# A nanobody on the helices and loops of a Cro/CI family regulator

The surface this nanobody covers is made of short stretches of helix and an adjoining glycine-rich loop, offering hydrophobic side chains, lysines and exposed backbone. It belongs to a Cro/CI family transcriptional regulator from Burkholderiales, and the sequence may represent a single domain. All structures and binding effects here are computed predictions, not measurements.

Target sequence: MKHPIEKAAEIAGSEKALADWLGVTKAAVWQWKQEGRQPPIEHCPVIEKKTGGVVSRRELRPNDWAQIWPELVPLGQQELPNV

Starting nanobody: QVQLVESGGGLVQAGGSLRLSCAASGRTSSLKLMGWFRQAQGKEREFVATIIVLVGRTYYTNSVKGRFTISRDDATNTVYLQMNSLKPEDTAIYYCAAAPRLDVDYIDKEDFYDYWGQGTQVTVSS

Here is the predicted structure of the unmutated complex.
Amino acid sequence: MKHPIEKAAEIAGSEKALADWLGVTKAAVWQWKQEGRQPPIEHCPVIEKKTGGVVSRRELRPNDWAQIWPELVPLGQQELPNV
Amino acid sequence: QVQLVESGGGLVQAGGSLRLSCAASGRTSSLKLMGWFRQAQGKEREFVATIIVLVGRTYYTNSVKGRFTISRDDATNTVYLQMNSLKPEDTAIYYCAAAPRLDVDYIDKEDFYDYWGQGTQVTVSS
């Protein structure tokens, strides 16, 4: 499976282009792809916006997106998974 | 290493319709964004519409919203611009453009697009 950061870098055109979007180094982008790592919360909305939703905040932070962005949880289908 | 070929231009009376086609060939699997720009005589080339290849999301300049529809056929790597309710001010050379990258903040900037067709003339008579 392709890591969501690899997908975002491909869409941006390169890891450098993704790093430039976020004002970070390529080294930081590389580190987010490592096991147990994920992009910082503040960068996820930028990645989602610039990719036109192709890479979502949910897939960038699959384990805690509902705690960070509770407004993204669908109403009427919510089972309160993280509250 | 991507080639774009437009077709479907011509002369039409105001209120009429045309459908433009843009066939992509070469290394088309790298394309993330395909769209249309136009240039009227004596004016700068301006953004018309674009489509995100992977998800089919579309964007339009305000003056064509509700009249023009961009679409893509995945099987043929072809992008279409359906132009309805045409006006004399739509008269221009229409260019197909494509990019191997996507940034929603730059979809309306011609410098963001790497590949360009040679253009097809659309003339709308009053």

Numbering runs sequentially along each chain and follows no antibody scheme. In the starting model, the nanobody's CDR3 loop lies against the target's Ile11, Trp21, Lys49, Lys50 and Thr51. CDR2 meets the target's Gly52 and Val54, while CDR1 reaches its Glu10 and Ile11. Each candidate carries one or two swaps in the nanobody and is compared with the working design, the best one found up to that point.

## CDR3 across the target's helices

The first candidate is Arg101Met + Asp103Gln. Arg101 only grazes the target's Ile11, Ala12 and Gly13, whereas Asp103 rests against Trp21 and Lys50, hydrogen-bonding to the former and forming a salt bridge with the latter. The candidate is predicted to bind far more weakly, and the model cannot place it reliably. Glutamine lacks the charge for a salt bridge, a plausible cause, but the loss of the arginine may also matter.

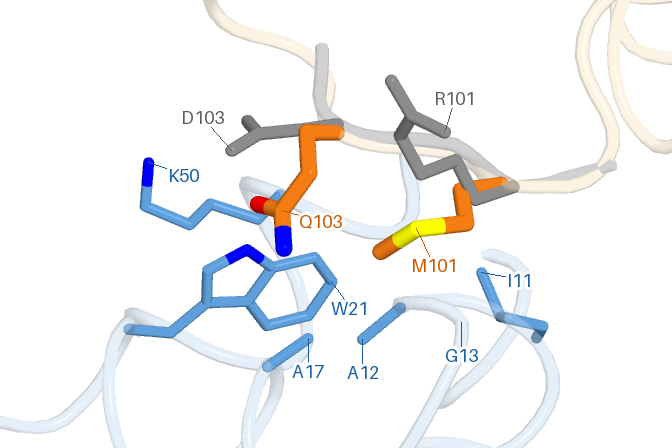
Arg101Met + Asp103Gln, laid onto the earlier pose near the target's Ile11, Trp21 and Lys50, with old side chains gray, new ones orange and target residues blue. Throughout, dashed lines are the polar contacts of just the one model drawn; a bond that most other predictions lack is treated as absent in the text.

Pro100Val + Leu102Gly changes a proline that brushes the target's Glu10 and a leucine that nestles against Ile11 and Thr51, with a backbone-to-backbone hydrogen bond to Ile11. This pair comes out far behind in the prediction, with no dependable binding pose. Glycine removes the hydrophobic side chain, and both swaps could loosen the loop, so their effects cannot be separated.

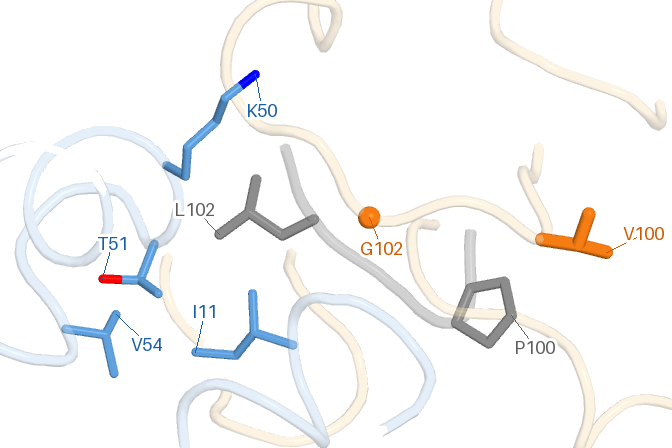
Pro100Val + Leu102Gly beside the target's Ile11, Lys50, Thr51 and Val54.

Leu102Ile alters only that leucine, the partner of the target's Ile11 and Thr51. Predicted binding is about the same, so the starting sequence remains the working design. Isoleucine, similar in size and character, keeps the packing and the backbone bond. Elsewhere, the nanobody's Arg57 settles against the target's Gly52, while Asp103 loses its packing on Lys50 and Asp105 its salt bridge to Lys49.

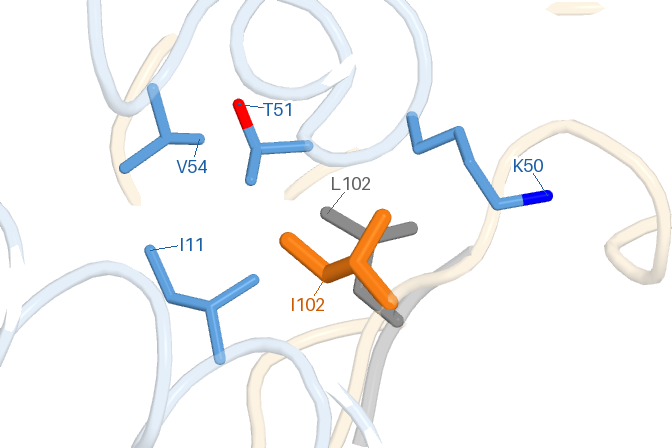
Leu102Ile with the target's Ile11, Lys50, Thr51 and Val54.

## CDR1 and neighbouring CDR3 positions

In CDR1, Lys32Leu replaces a lysine that lies against the target's Glu10 and Ile11. The prediction hardly moves, and the swap is not kept. Leucine touches only Ile11, and the bridge from the nanobody's Asp105 to the target's Lys49 disappears again. Neither that bridge nor a positive charge at position 32 seems essential.

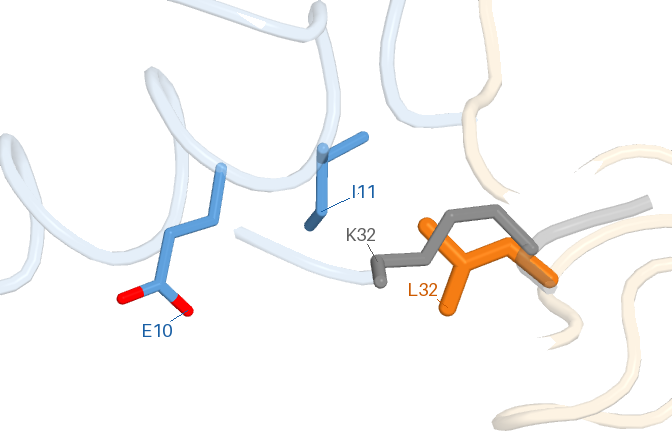
Lys32Leu next to the target's Glu10 and Ile11.

Lys32Tyr + Asp103Gln changes the same lysine together with the aspartate that engages the target's Trp21 and Lys50. The combination is predicted to bind more weakly. Tyr32 keeps both of its target neighbours and adds a hydrogen bond to Glu10. Gln103 still leans on Trp21 and Lys50 but has lost the hydrogen bond and salt bridge, and Asp105 lets go of Lys49. The missing bonds at position 103 are the likeliest explanation, although the tyrosine is not tested alone.

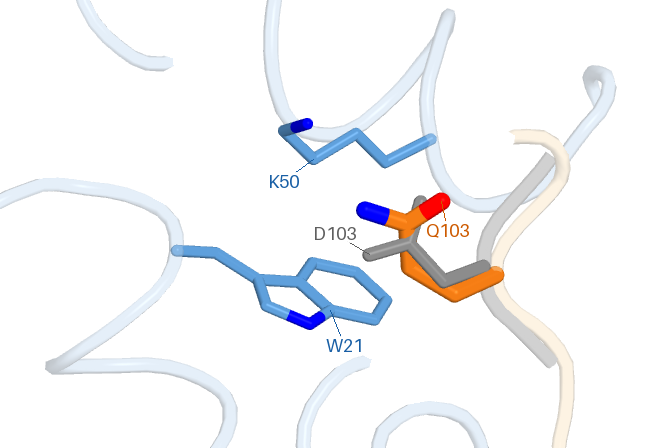
Asp103Gln beside the target's Trp21 and Lys50.

Pro100Ile exchanges the proline that skims the target's Glu10. The candidate comes out roughly level in the prediction and is set aside. Ile100 makes no lasting contact with the target, Asp103 stops packing against Lys50, and the Asp105 bridge to Lys49 lapses. The proline's rigid ring appears to be dispensable.

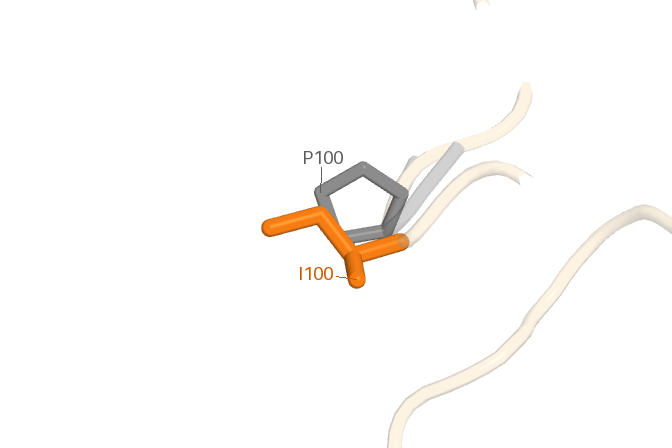
Pro100Ile, with no target residue near enough to be drawn.

## The backbone contacts of CDR3

Leu102Pro + Val104Ala changes two residues that hydrogen-bond backbone to backbone with the target, Leu102 to Ile11 and Val104 to Lys50. Each also packs against its partner. Predicted binding is much weaker, and no trustworthy complex emerges. Proline has no amide hydrogen to donate and restricts the backbone, while alanine offers less surface than valine. Either could unsettle this stretch.

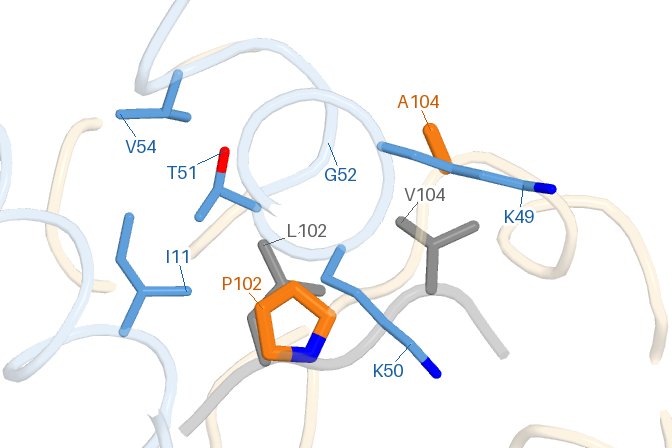
Leu102Pro + Val104Ala among the target's Ile11, Lys49, Lys50 and Thr51.

Leu102Tyr puts an aromatic ring where leucine meets the target's Ile11 and Thr51. In the prediction it falls far behind, leaving the nanobody's position uncertain. Because this swap stands alone, position 102 is clearly sensitive. A site that takes leucine or isoleucine probably has too little room for a long, rigid ring with a polar tip.

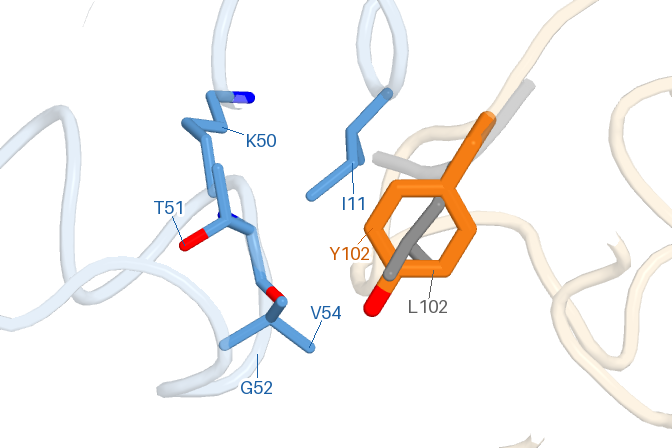
Leu102Tyr with the target's Ile11, Thr51, Gly52 and Val54.

Val104Lys replaces the valine that rests on the target's Lys50 and bonds to its backbone. This candidate is predicted to bind more weakly. Lys104 preserves both interactions and also reaches the target's Gly52, while the nanobody's Lys32 loses its packing on Ile11. The contacts alone do not explain the decline. A positive charge beside the target's Lys49 and Lys50 may be unwelcome, or the branched valine may hold the backbone in a better shape.

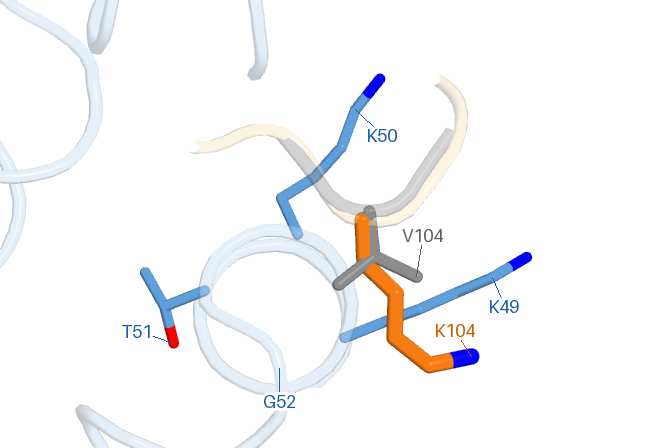
Val104Lys near the target's Lys49, Lys50, Thr51 and Gly52.

## The rim of the interface and the CDR3 beside it

Leu54Asp + Asp108Asn pairs a CDR2 swap with one in CDR3. The nanobody's Leu54 lies against the target's Val54, and Asp108 has no persistent target contact. The pair is predicted to bind more tightly and becomes the working design. Asp54 still touches Val54, Asn108 stays clear of the target, and Lys32 eases away from Ile11. These contacts offer no clear reason for the gain. In effect a negative charge moves from CDR3 to CDR2, which might suit this lysine-bearing surface, but neither swap can take the credit alone.

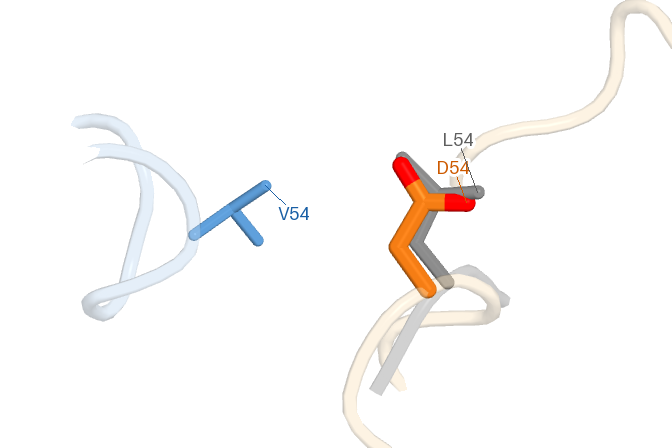
The nanobody's Leu54Asp beside the target's Val54.

On this new background comes Lys32Asn + Asp103Tyr. Lys32 now makes only glancing contact with the target's Glu10 and Ile11, while Asp103 holds its hydrogen bond to Trp21 and salt bridge to Lys50. The prediction puts the candidate far behind and finds no convincing pose. Since position 32 has already tolerated leucine, suspicion falls mainly on Tyr103, which is uncharged and much bulkier than aspartate.

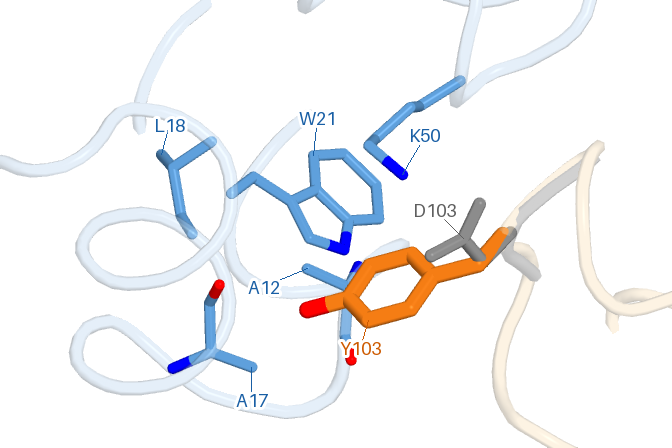
Asp103Tyr, superimposed on the earlier pose near the target's Leu18, Trp21 and Lys50.

Leu102Ile + Asp105Met changes the leucine against the target's Ile11 and Thr51, along with an aspartate that forms a salt bridge with Lys50. It is predicted to bind much more weakly, with no well-defined placement on the target. Isoleucine was tolerated earlier, which points toward Asp105Met. Methionine cannot pair with the lysine's charge.

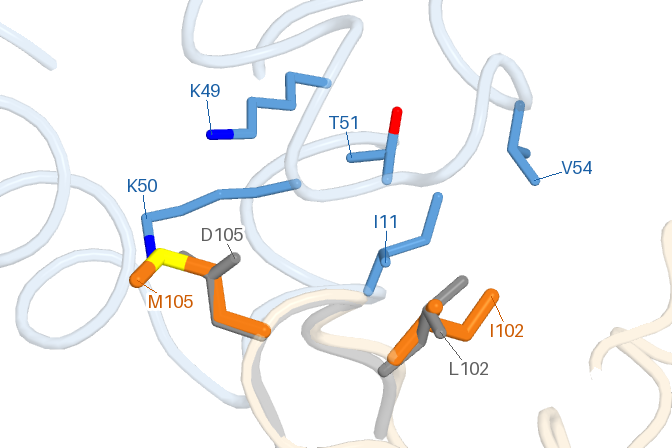
Leu102Ile + Asp105Met, overlaid on the earlier pose with the target's Ile11, Lys49, Lys50 and Thr51.

Leu102Ile then appears by itself, again replacing the leucine that contacts the target's Ile11 and Thr51. This time it comes out ahead in the prediction and joins the working design, strengthening the case against Asp105Met. Ile102 makes the same packing contacts and backbone bond as leucine, so the contacts do not account for the improvement. Branching nearer the backbone may steady the loop, but any such benefit seems to depend on context, since the swap was neutral in the starting sequence.

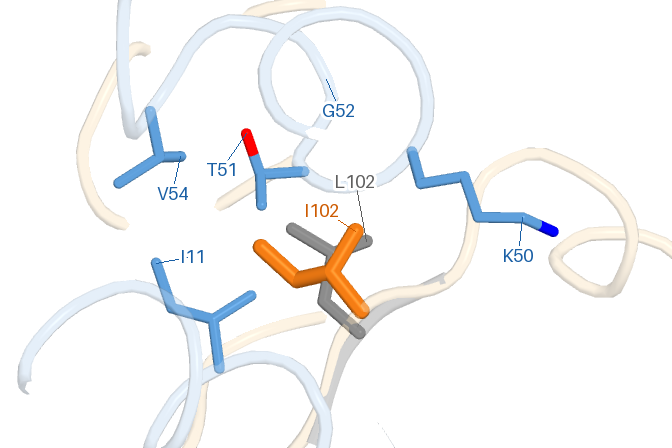
Leu102Ile among the target's Ile11, Thr51, Gly52 and Val54.

Pro100Leu + Tyr106Lys alters the proline that just reaches the target's Glu10 and a tyrosine with no regular target contact. Tighter binding is predicted, and both swaps are carried forward. Leu100 only brushes Glu10 and Lys106 makes no stable contact, but the nanobody's Arg101 now packs against the target's Ala12 and Gly13. The effect is probably indirect, a small adjustment of CDR3 that seats the arginine better. Which swap is responsible remains unresolved.

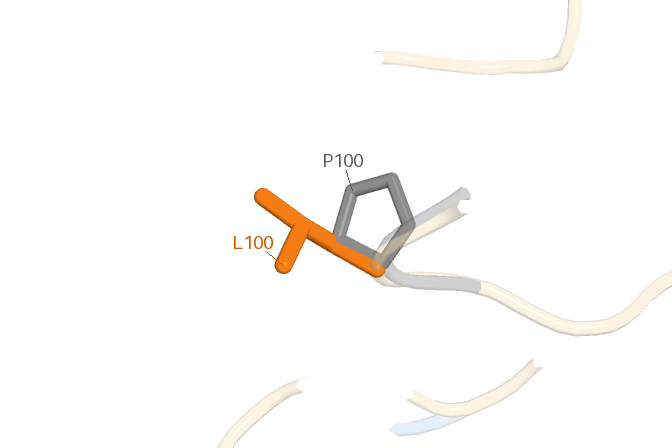
Pro100Leu, shown with no target residue within drawing range.

## CDR2 and the target's glycine loop

Arg57Asn shortens a CDR2 side chain that hydrogen-bonds to the backbone of the target's Gly52 and lies against that residue. The candidate comes out behind in the prediction. Asn57 keeps the hydrogen bond but loses the packing. Glycine leaves its backbone exposed, and arginine's length and positive charge probably make better use of that surface than a short, neutral amide does.

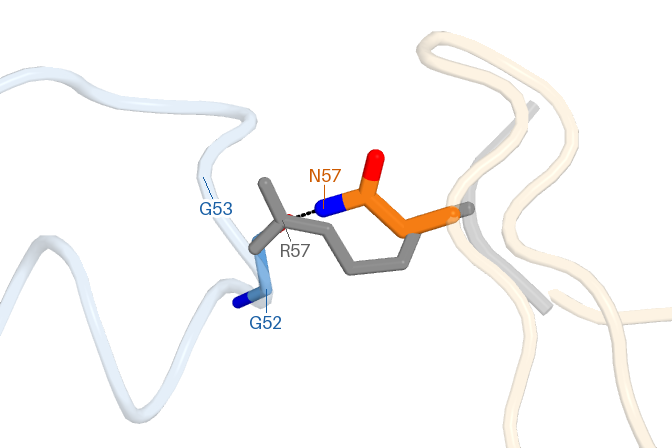
Arg57Asn next to the target's Gly52 and Gly53.

Arg57Tyr substitutes a ring for the same arginine, the partner of the target's Gly52. Binding is predicted to be far weaker. The modelled pose shifts, with Tyr57 leaving Gly52 to lie against the target's Lys7, Ile11 and Val54 and hydrogen-bond to Glu10. These new contacts apparently cannot make up for losing the original arrangement.

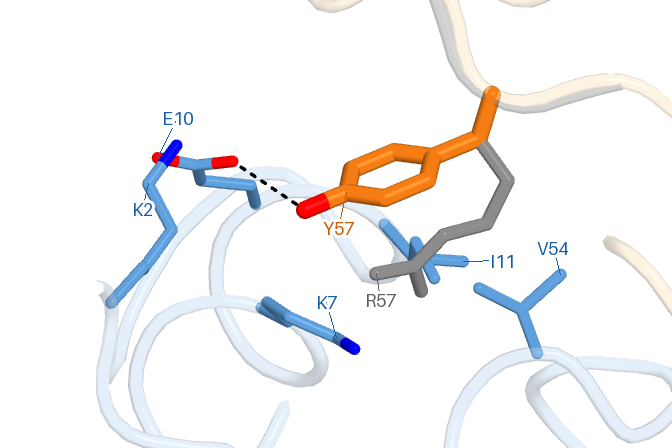
Arg57Tyr near the target's Lys7, Glu10, Ile11 and Val54, with the previous nanobody laid onto the new pose.

## The interface as a whole

The best design carries Leu54Asp + Pro100Leu + Leu102Ile + Tyr106Lys + Asp108Asn. It is predicted to bind far more tightly than the starting nanobody, and its interface is modelled with confidence.

Final nanobody: QVQLVESGGGLVQAGGSLRLSCAASGRTSSLKLMGWFRQAQGKEREFVATIIVDVGRTYYTNSVKGRFTISRDDATNTVYLQMNSLKPEDTAIYYCAAALRIDVDKINKEDFYDYWGQGTQVTVSS

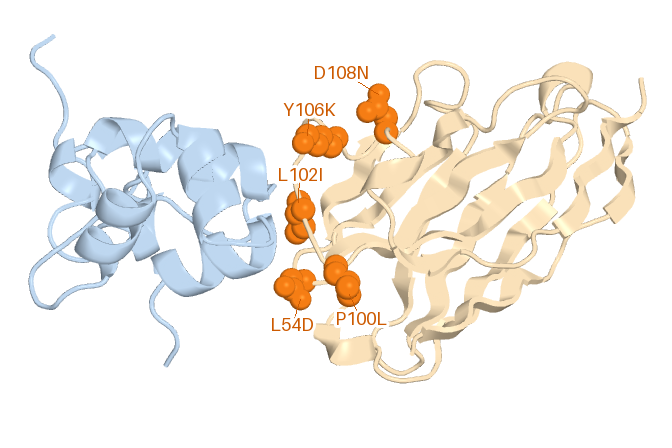
The whole final complex, with the target pale blue, the nanobody pale orange and side chains that differ from the start as orange spheres.

The predictions favor a CDR3 that bonds backbone to backbone with the target's Ile11 and Lys50, through nanobody positions 102 and 104. Position 102 suits a medium-sized aliphatic side chain against Ile11 and Thr51, with isoleucine matching or beating leucine. Valine is preferred to lysine at 104. Aspartates at 103 and 105 pair with the target's Lys50, and Asp103 also accepts a hydrogen bond from Trp21. Every candidate lacking either aspartate falls behind, though always with a second swap present.

Around this core, the models favor Arg57 on the target's Gly52, supported by the nanobody's Ile52. The nanobody's Asp54 and Val55 cover the target's Val54, and Arg101 lies over Ala12 and Gly13. Positions 32 and 100 appear more forgiving, and the bridge to the target's Lys49 seems optional. The predictions argue against tyrosine at 57 or 102, asparagine at 57 and lysine at 104. Less directly, they also argue against glycine or proline at 102 and against removing either negative charge that faces the target's Lys50.